# Editing a minibinder against a Hyphomicrobiales response regulator

The target was a response regulator receiver domain-containing protein from Hyphomicrobiales.

Target sequence: MTGKTGPTVIVVDDDDAVRHSLQFALELEGFQVRTYGNGEQLLSAGLIARGGCLVIDYSMPGLDGLALLARLRANGVCVPAILISARLTEDVRRRAAEAGYRRILEKPLEGPALVDCIRQATSPDVGGSGTSLR

Starting binder: SNFLGMSTKEQLAEIDRILREILAGYEALILDLKAENDELYEMAKEAHMDALNAKMAHPDIVKEWEKANQ

Computed backbone of the complex, before any changes:
């Protein structure tokens, strides 16, 4: 009967097994997790996440992770976002900052790194925005 | 089954199946250990993350292979 009390994390990745296993891992850490297989599904769901964090894979067919966040920001969604990328070039880094990503994590992920980034993004932040990508 | 006798497409599909099985296996193990053994629980979570990283890389490999064969 207890309500869900952990921060909400929205995961977007086109691999169903990756979505399932990320959800499993993050729920172990106390997060409330929703997953979507592509950006169109997320946009169609009318995502109005109040607090929480987005975790978006860069490399997806259709709307990639950069285009997806740009669309979300244009629709007024201000939730912090973390990009997961197989290759982190200076071009990707610059474009992710322009799209408004708070952090970028390069694959392969270290176990605590994703959770730590999400905890930072979802904690009551007394400081500035999460636009630092360094 | 004869992995090396498969085509590359079939080998990639078999690797996908194996990775899914490994993930499911660690998830079940993690749930069994959660209340009983903190050290093994944390080790199982690390192994799950290793398998998850392999699974995350697999679709990228498939996409590259598909581009090369168009």
């Amino acid at each position: 009967m207890t309500g869900k009390t952990g921060p909400t994390v929205i995961v977007v990745d086109d691999d169903d097994a990756v979505r399932h296993s990320l959800q499993f891992a993050l729920e172990l850490e106390g997060f409330q997790v929703r997953t979507y297989g592509n950006g169109e599904q997320l946009l169609s769901a009318g995502l109005i996440a109040r607090g929480g964090c987005l975790v978006i894979d860069y490399s997806m067919p259709g709307l990639d992770g950069l285009a997806l966040l740009a669309r979300l920001r244009a629709n007024g969604v201000c939730v912090p976002a973390i990009l997961i990328s197989a290759r982190l070039t200076e071009d990707v880094r610059r474009r992710a900052a322009e799209a408004g990503y708070r952090r970028i994590l390069e694959k392969p992920l270290e176990g605590p790194a994703l959770v730590d980034c999400i905890r930072q993004a979802t904690s009551p932040d007394v400081g500035g925005s999460g636009t630092s990508l360094r | 089954s004869n992995f090396l006798g498969m085509s590359t497409k079939e080998q990639l599909a078999e690797i996908d199946r194996i990775l899914r099985e490994i993930l499911a296996g660690y998830e079940a193990l993690i749930l069994d250990l959660k209340a009983e053994n903190d050290e093994l629980y944390e080790m199982a979570k690390e192994a799950h993350m290793d398998a998850l990283n392999a699974k995350m890389a697999h679709p990228d490999i498939v996409k590259e292979w598909e581009k090369a064969n168009q």

All structures and binding changes were computed, and none was measured in the lab.

## Round 1: L23→A and E27→K

In the binder's first helix, L23 rested against target S21, while E27 hydrogen-bonded to target H20 and S21 and lay against F24. The edits were predicted to make the binder bind far worse.

The variant had no reliable placement on the target. Shortening the leucine may have removed support, or reversing the charge may have broken the hydrogen bonds. The starting design remained the incumbent, the best so far.

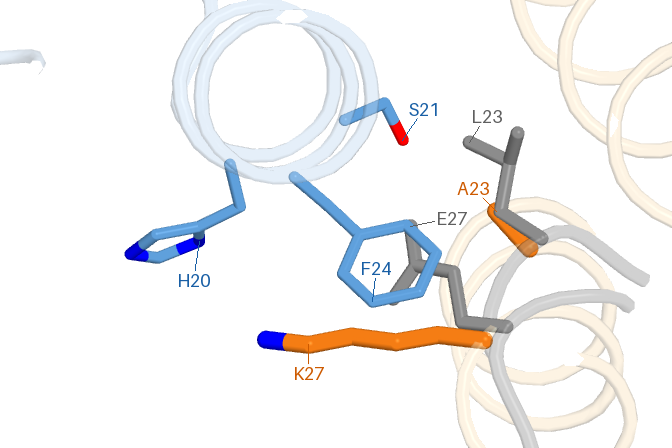
E27→K and L23→A beside target H20, S21 and F24, with old side chains gray, new ones orange and target residues blue. Here and below, any dashes link polar atoms that lie close in one sampled model; only those that persist from model to model count as bonds in the text.

## Round 2: L23→V and L31→I

Binder L23 met target S21, and L31, two turns along the helix, met target F24. Modeling suggested that the binder lost much of its affinity upon these edits.

No dependable complex emerged, and both edits were dropped. Valine and isoleucine are hydrophobic like leucine, but branch near the backbone, which may have suited the helix or its packing poorly.

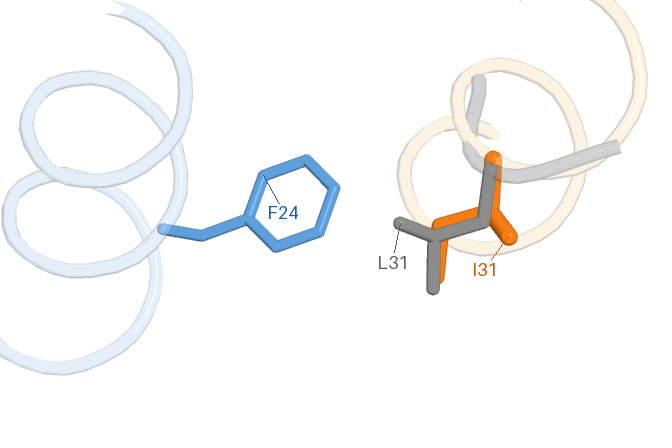
L31→I beside target F24.

## Round 3: L23→Q and L52→T

Binder L23 touched target S21, while L52, in the second helix, nestled against target V18, S21 and L22. With both edits in place, the modeled binder appeared to fall far short of the incumbent.

Its position on the target became uncertain. Either polar replacement could have weakened the hydrophobic packing around target S21, and neither was kept.

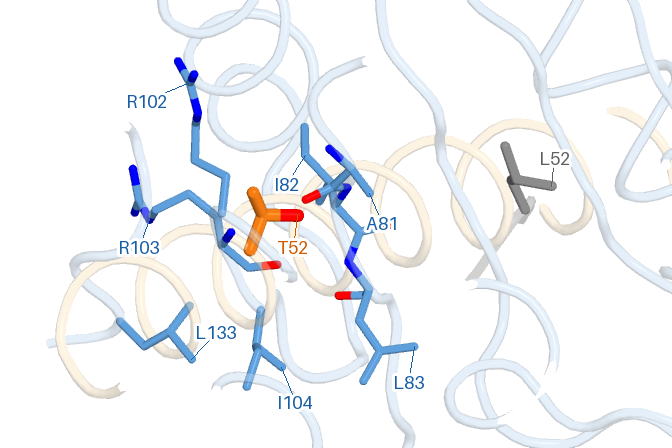
L52→T, overlaid on the earlier design's pose, with target residues including A81, I82, L83 and I104.

## Round 4: R17→K and D60→E

Binder R17, in the first helix, had no consistent target contact, while D60, in the second, formed a salt bridge with target K107. The predicted effect on binding was favorable.

K17 also stayed clear of the target, and the longer E60 only grazed target S59 and A86. These contacts did not explain the gain. Both edits entered the incumbent.

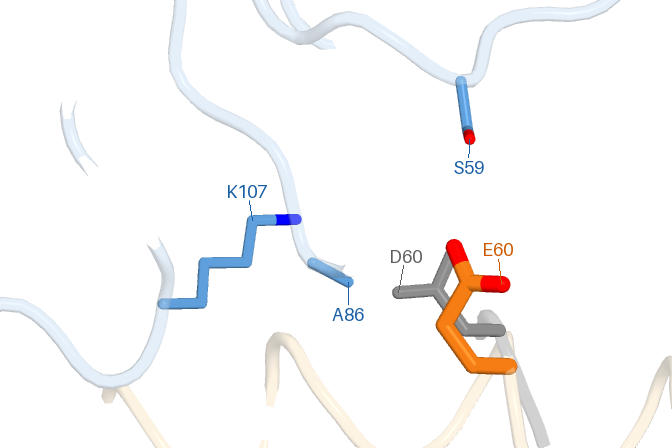
D60→E near target S59, A86 and K107.

## Round 5: M49→F and P59→H

In the binder's second helix, M49 lay against target G111 and P59 brushed target D15. Predicted binding stayed about where it was.

Binder F49 spread across target A25, L109 and G111, and H59 hydrogen-bonded to target D14 while leaning on D15. Binder E60 paired with target K107 but also approached the like-charged D57. The broader contact brought no net benefit, so the incumbent stood.

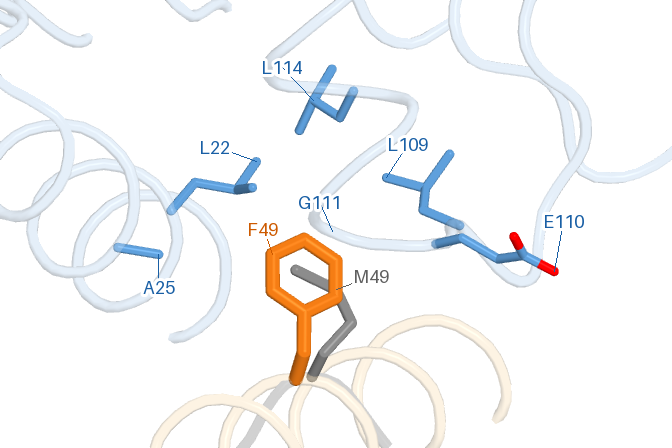
M49→F among target L22, A25, L109, E110, G111 and L114.

## Round 6: E36→Q and P59→H

Binder E36, late in the first helix, made no lasting target contact, and P59 skimmed target D15. This pair was predicted to make the binder bind worse.

H59 again hydrogen-bonded to target D14, Q36 stayed away from the interface, and binder K63 gained a salt bridge with target D14. The contacts offered no clear reason for the decline, and the pair was discarded.

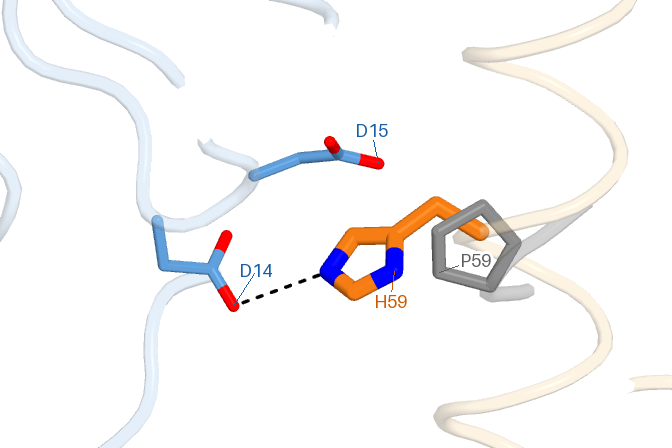
P59→H beside target D14 and D15.

## Round 7: L31→M and M49→Q

Binder L31 sat against target F24, and M49 against target G111. Modeling suggested a loss of affinity.

M31 still reached target F24, but Q49 made only glancing contact with target L109 and G111. Binder K45 also lost its packing against target L28. A polar glutamine may have suited this largely nonpolar patch poorly, although M31 could have contributed. Neither edit was retained.

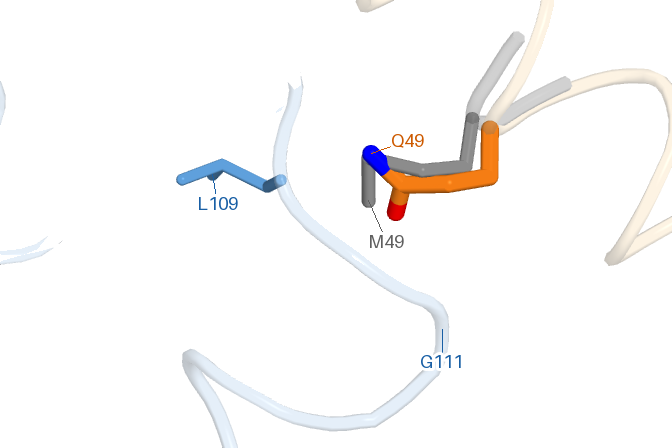
M49→Q near target L109 and G111.

## Round 8: H48→F and N53→F

In the binder's second helix, H48 touched target S21, while N53 lay against target P108 and L109 and hydrogen-bonded to the L109 backbone. With both phenylalanines in place, the modeled binder appeared to outbind the incumbent by a wide margin.

F48 covered target S21 and F24, and F53 traded the hydrogen bond for packing against target L109, E110 and L114. Binder M56 also reached target I84, and binder R20 gained a salt bridge with target D15. Burying more nonpolar surface plausibly drove the gain, though this round could not divide the credit. The variant became the incumbent.

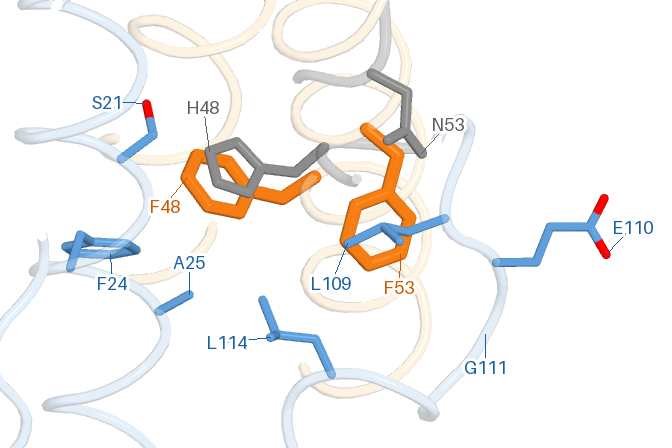
N53→F and H48→F with target S21, F24, A25, L109, E110 and L114.

## Round 9: Y41→K and E60→Q

Binder Y41, early in the second helix, brushed target L28. Binder E60 now touched target A86 and formed a salt bridge with K107, close to the like-charged D57. The computed effect on binding was strongly unfavorable.

K41 made no stable target contact, and Q60 kept only target A86. The salt bridge was gone, but losing the tyrosine could instead have unsettled the binder's own helix packing. With the cause unresolved, both edits were dropped.

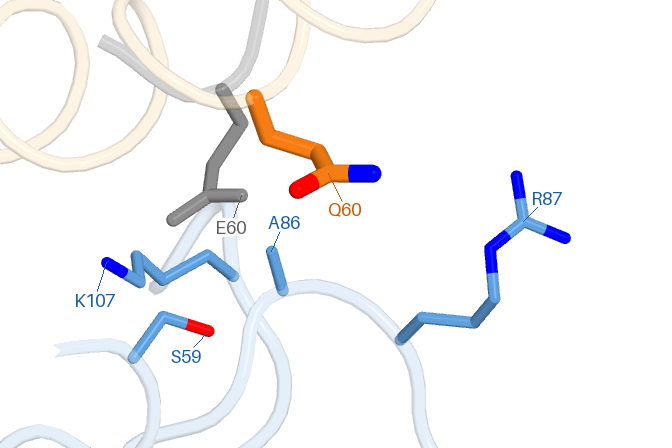
E60→Q near target S59, A86, R87 and K107.

## Round 10: L23→S and E27→W

Binder L23 adjoined target S21, while E27 hydrogen-bonded to target H20 and lay along F24. Predicted binding went down sharply.

No trustworthy bound arrangement was found, so the incumbent stayed. Serine offered little of leucine's packing surface, and tryptophan may have been too bulky for the glutamate's place.

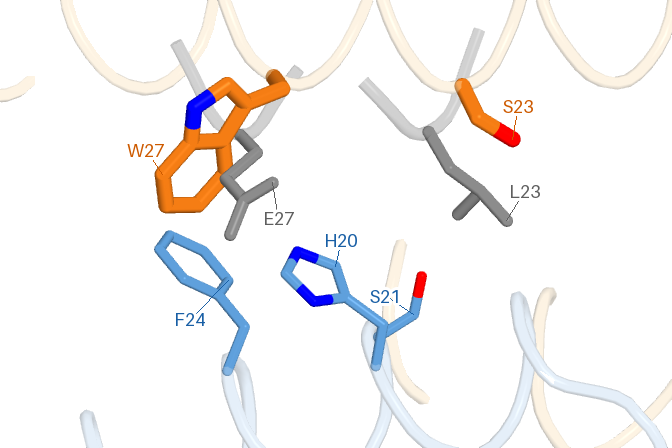
E27→W and L23→S, overlaid on the earlier design's pose, with target H20, S21 and F24.

## Round 11: E60→V and K63→I

Binder E60 sat by target D57, A86 and its salt-bridge partner K107, while binder K63 hydrogen-bonded to target S59. The edits were predicted to make little difference to binding.

V60 kept only target A86, and I63 had no persistent contact. The salt bridge therefore looked dispensable, perhaps because removing the acid also relieved repulsion from target D57. That shifted suspicion for round 9 toward Y41→K, without proving it. The incumbent was unchanged.

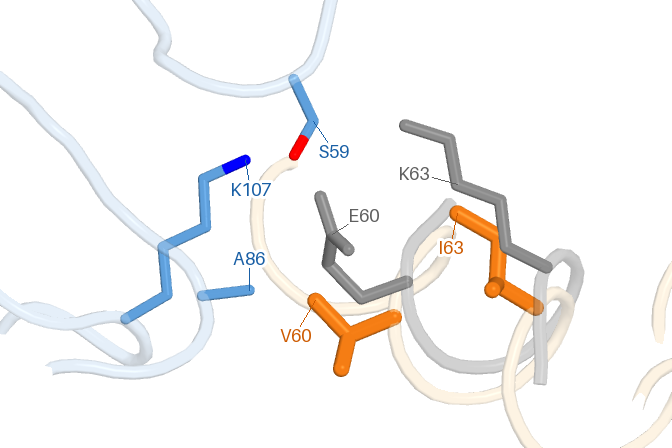
E60→V and K63→I near target S59, A86 and K107.

## Round 12: L31→N and F48→N

Binder L31 and F48 both pressed on target F24 from different helices, and F48 also met target S21. Modeling suggested that the binder lost a great deal of affinity.

The variant could not be placed with confidence and was set aside. Small, polar asparagines probably made a poor cover for the target's aromatic ring.

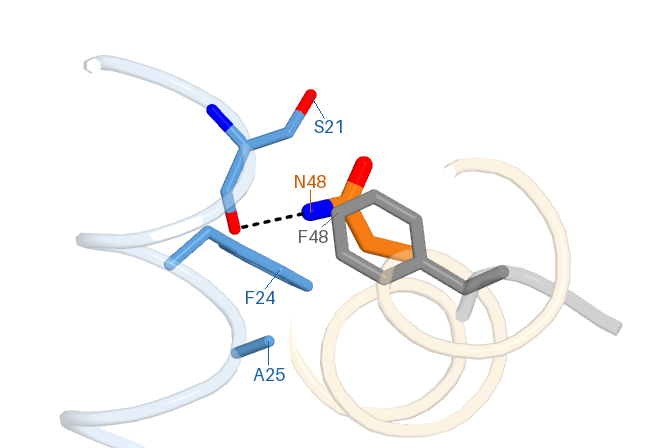
F48→N beside target S21, F24 and A25.

## Round 13: F48→M and K55→R

Binder F48 lay over target S21 and F24, and K55, two turns later, formed a salt bridge with target D15. With these edits in place, the modeled binder appeared to trail the incumbent badly.

M48 touched target F24 and A25 but left S21. R55 kept its salt bridge, while binder R20 lost those with target D15 and D16. Flexible methionine may have been a poor substitute for a flat ring, or the larger arginine may have disturbed R20. Neither edit survived.

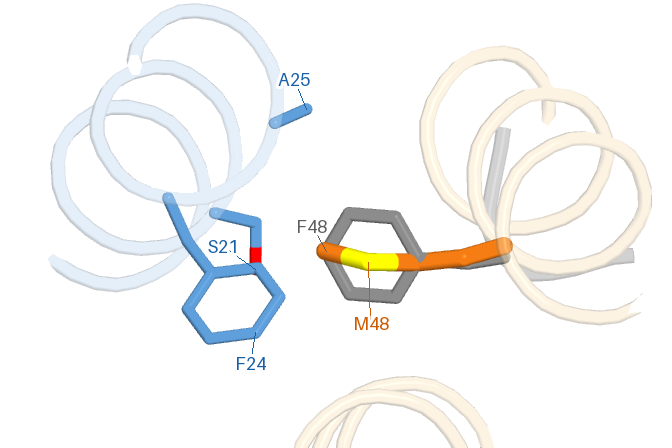
F48→M beside target S21, F24 and A25.

## Round 14: L23→S and E27→F

Binder L23 touched target S21, and E27 contacted target H20 and F24. The predicted effect on binding was severely unfavorable.

Again no reliable complex formed, and the incumbent held. Phenylalanine could not supply the hydrogen bond to target H20, but the serine shared with round 10 might alone have explained both results.

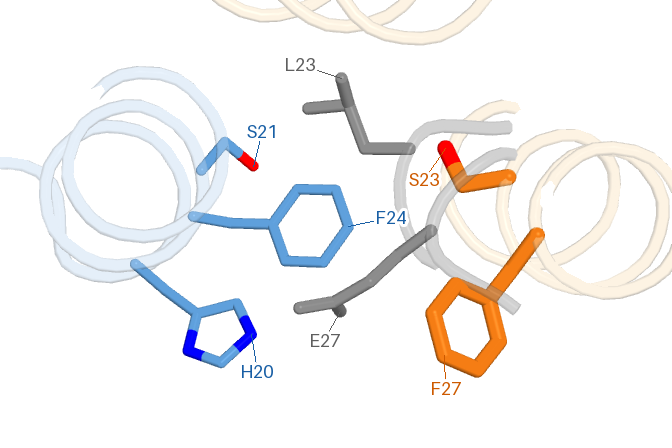
E27→F and L23→S, overlaid on the earlier design's pose, with target H20, S21 and F24.

## Round 15: F53→N and E60→D

Both edits restored starting residues. Binder F53 had covered target L109, E110 and L114, while E60 sat among target D57, A86 and K107. Computed binding stayed essentially put.

N53 recovered its hydrogen bond to the target L109 backbone, and D60 paired with target K107. Because F48 remained, it now looked like the main source of round 8's gain. The incumbent kept F53 and E60.

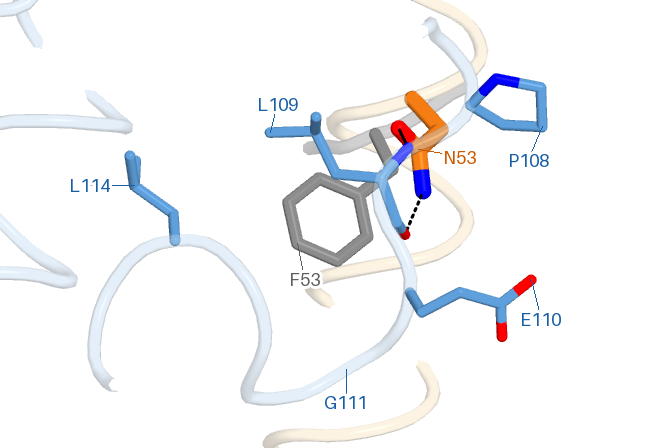
F53→N along target P108, L109, E110, G111 and L114.

## Round 16: K34→A and K45→Y

Binder K34, in the first helix, grazed target L28, while K45, in the second, leaned on that leucine and formed a salt bridge with target E29. The pair was predicted to leave the binder binding about as well as before.

A34 lost contact, but Y45 kept target L28 and hydrogen-bonded to E29. Tyrosine, like lysine, offers a nonpolar body with a polar tip, which probably explained the tolerance. The edits were not adopted.

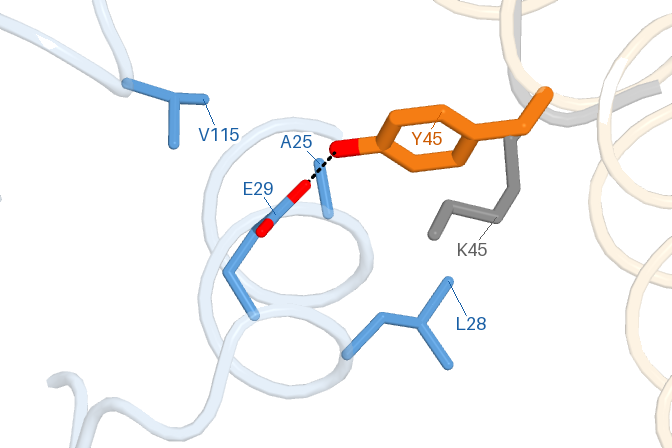
K45→Y near target A25, L28, E29 and V115.

## Round 17: N37→G and P59→H

Binder N37, in the loop between the helices, had no regular target contact, and P59 lightly touched target D15. Modeling suggested that the binder gained affinity.

G37 stayed off the target, while H59 once more hydrogen-bonded to target D14 and rested on D15. Binder K34 settled against target L28, and binder L52 regained target V18. H59 had made the same contacts in rounds 5 and 6 without a net gain, so glycine easing the turn, or the changed background, may have mattered. Both edits joined the incumbent.

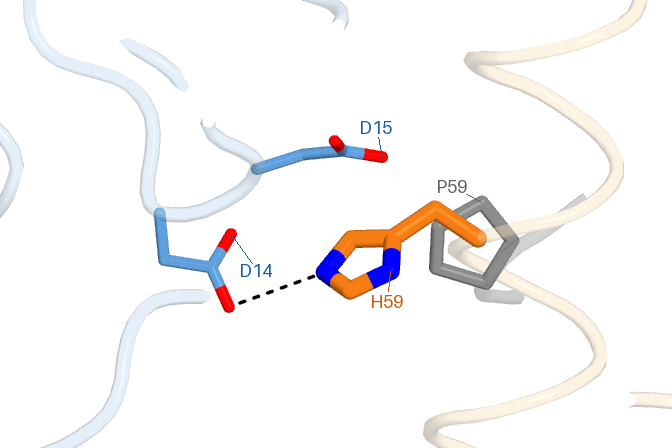
P59→H next to target D14 and D15.

## Round 18: G25→A and F53→N

Binder G25, in the first helix, had no sustained target contact, and F53 lay against target L109 and E110. With both edits in place, the modeled binder appeared to match the incumbent.

Binder A25 stayed out of the interface. N53 again touched target P108 and hydrogen-bonded to the L109 backbone, suggesting that this bond and aromatic packing served about equally well. The incumbent remained.

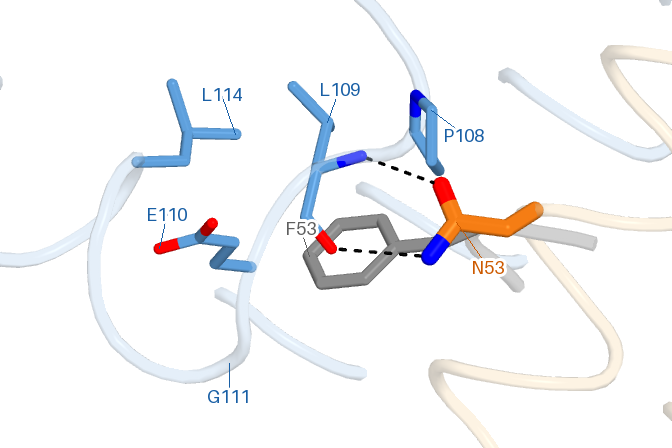
F53→N beside target P108, L109, E110, G111 and L114.

## Round 19: F48→K and E64→D

Binder F48 covered target S21, F24 and A25, while E64, late in the second helix, made no steady contact. The predicted effect on binding was highly unfavorable.

The variant had no credible placement and was dropped. A charge on this largely nonpolar patch was the likelier cause, although aspartate could also have weakened the helix.

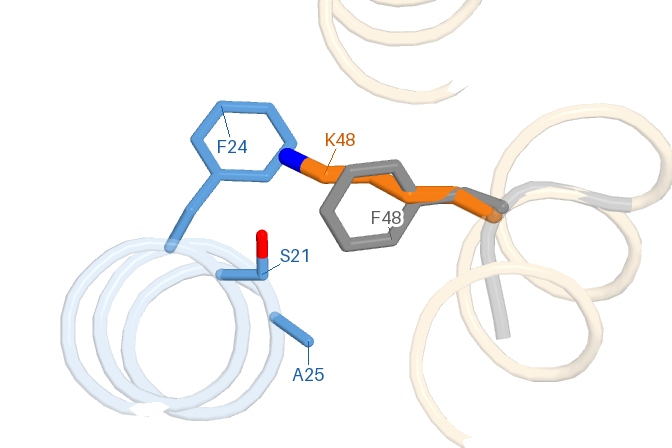
F48→K, overlaid on the earlier design's pose, with target S21, F24 and A25.

## The best design and what the target wanted

The round 17 design was the best overall, carrying R17→K, N37→G, H48→F, N53→F, P59→H and D60→E. It had a confidently modeled interface and was predicted to bind far better than the start.

Final binder: SNFLGMSTKEQLAEIDKILREILAGYEALILDLKAEGDELYEMAKEAFMDALFAKMAHHEIVKEWEKANQ

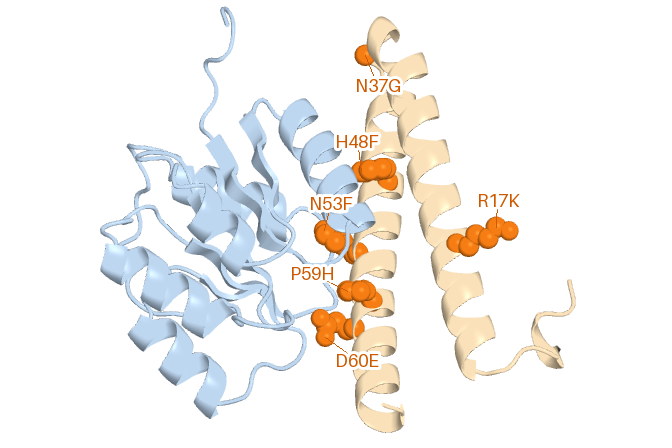
The whole final complex, with the target pale blue, the binder pale orange and the side chains that differ from the start as orange spheres.

The predictions favored hydrophobic cover over the target helix bearing V18, S21, F24 and A25. Phenylalanine at binder position 48 had the strongest support, since variants with asparagine, methionine or lysine there all fared far worse. Binder L23, L31 and L52, with E27 hydrogen-bonding to target H20, were best left alone: every pair that altered them lost ground, although none was changed singly. Binder I30 and M56 added nonpolar contact but were never varied.

Around that core, the predictions allowed more choice. Binder position 53 accepted phenylalanine or asparagine, position 45 lysine or tyrosine, and position 49 methionine or phenylalanine. Binder R20, K55 and H59 complemented the target's acidic D14, D15 and D16, though the histidine's benefit remained uncertain. The charges at binder positions 60 and 63 appeared optional when removed together.

Above all, the predictions favored keeping the ring at binder position 48 and the surrounding leucines, and avoiding smaller, polar or charged replacements in that core.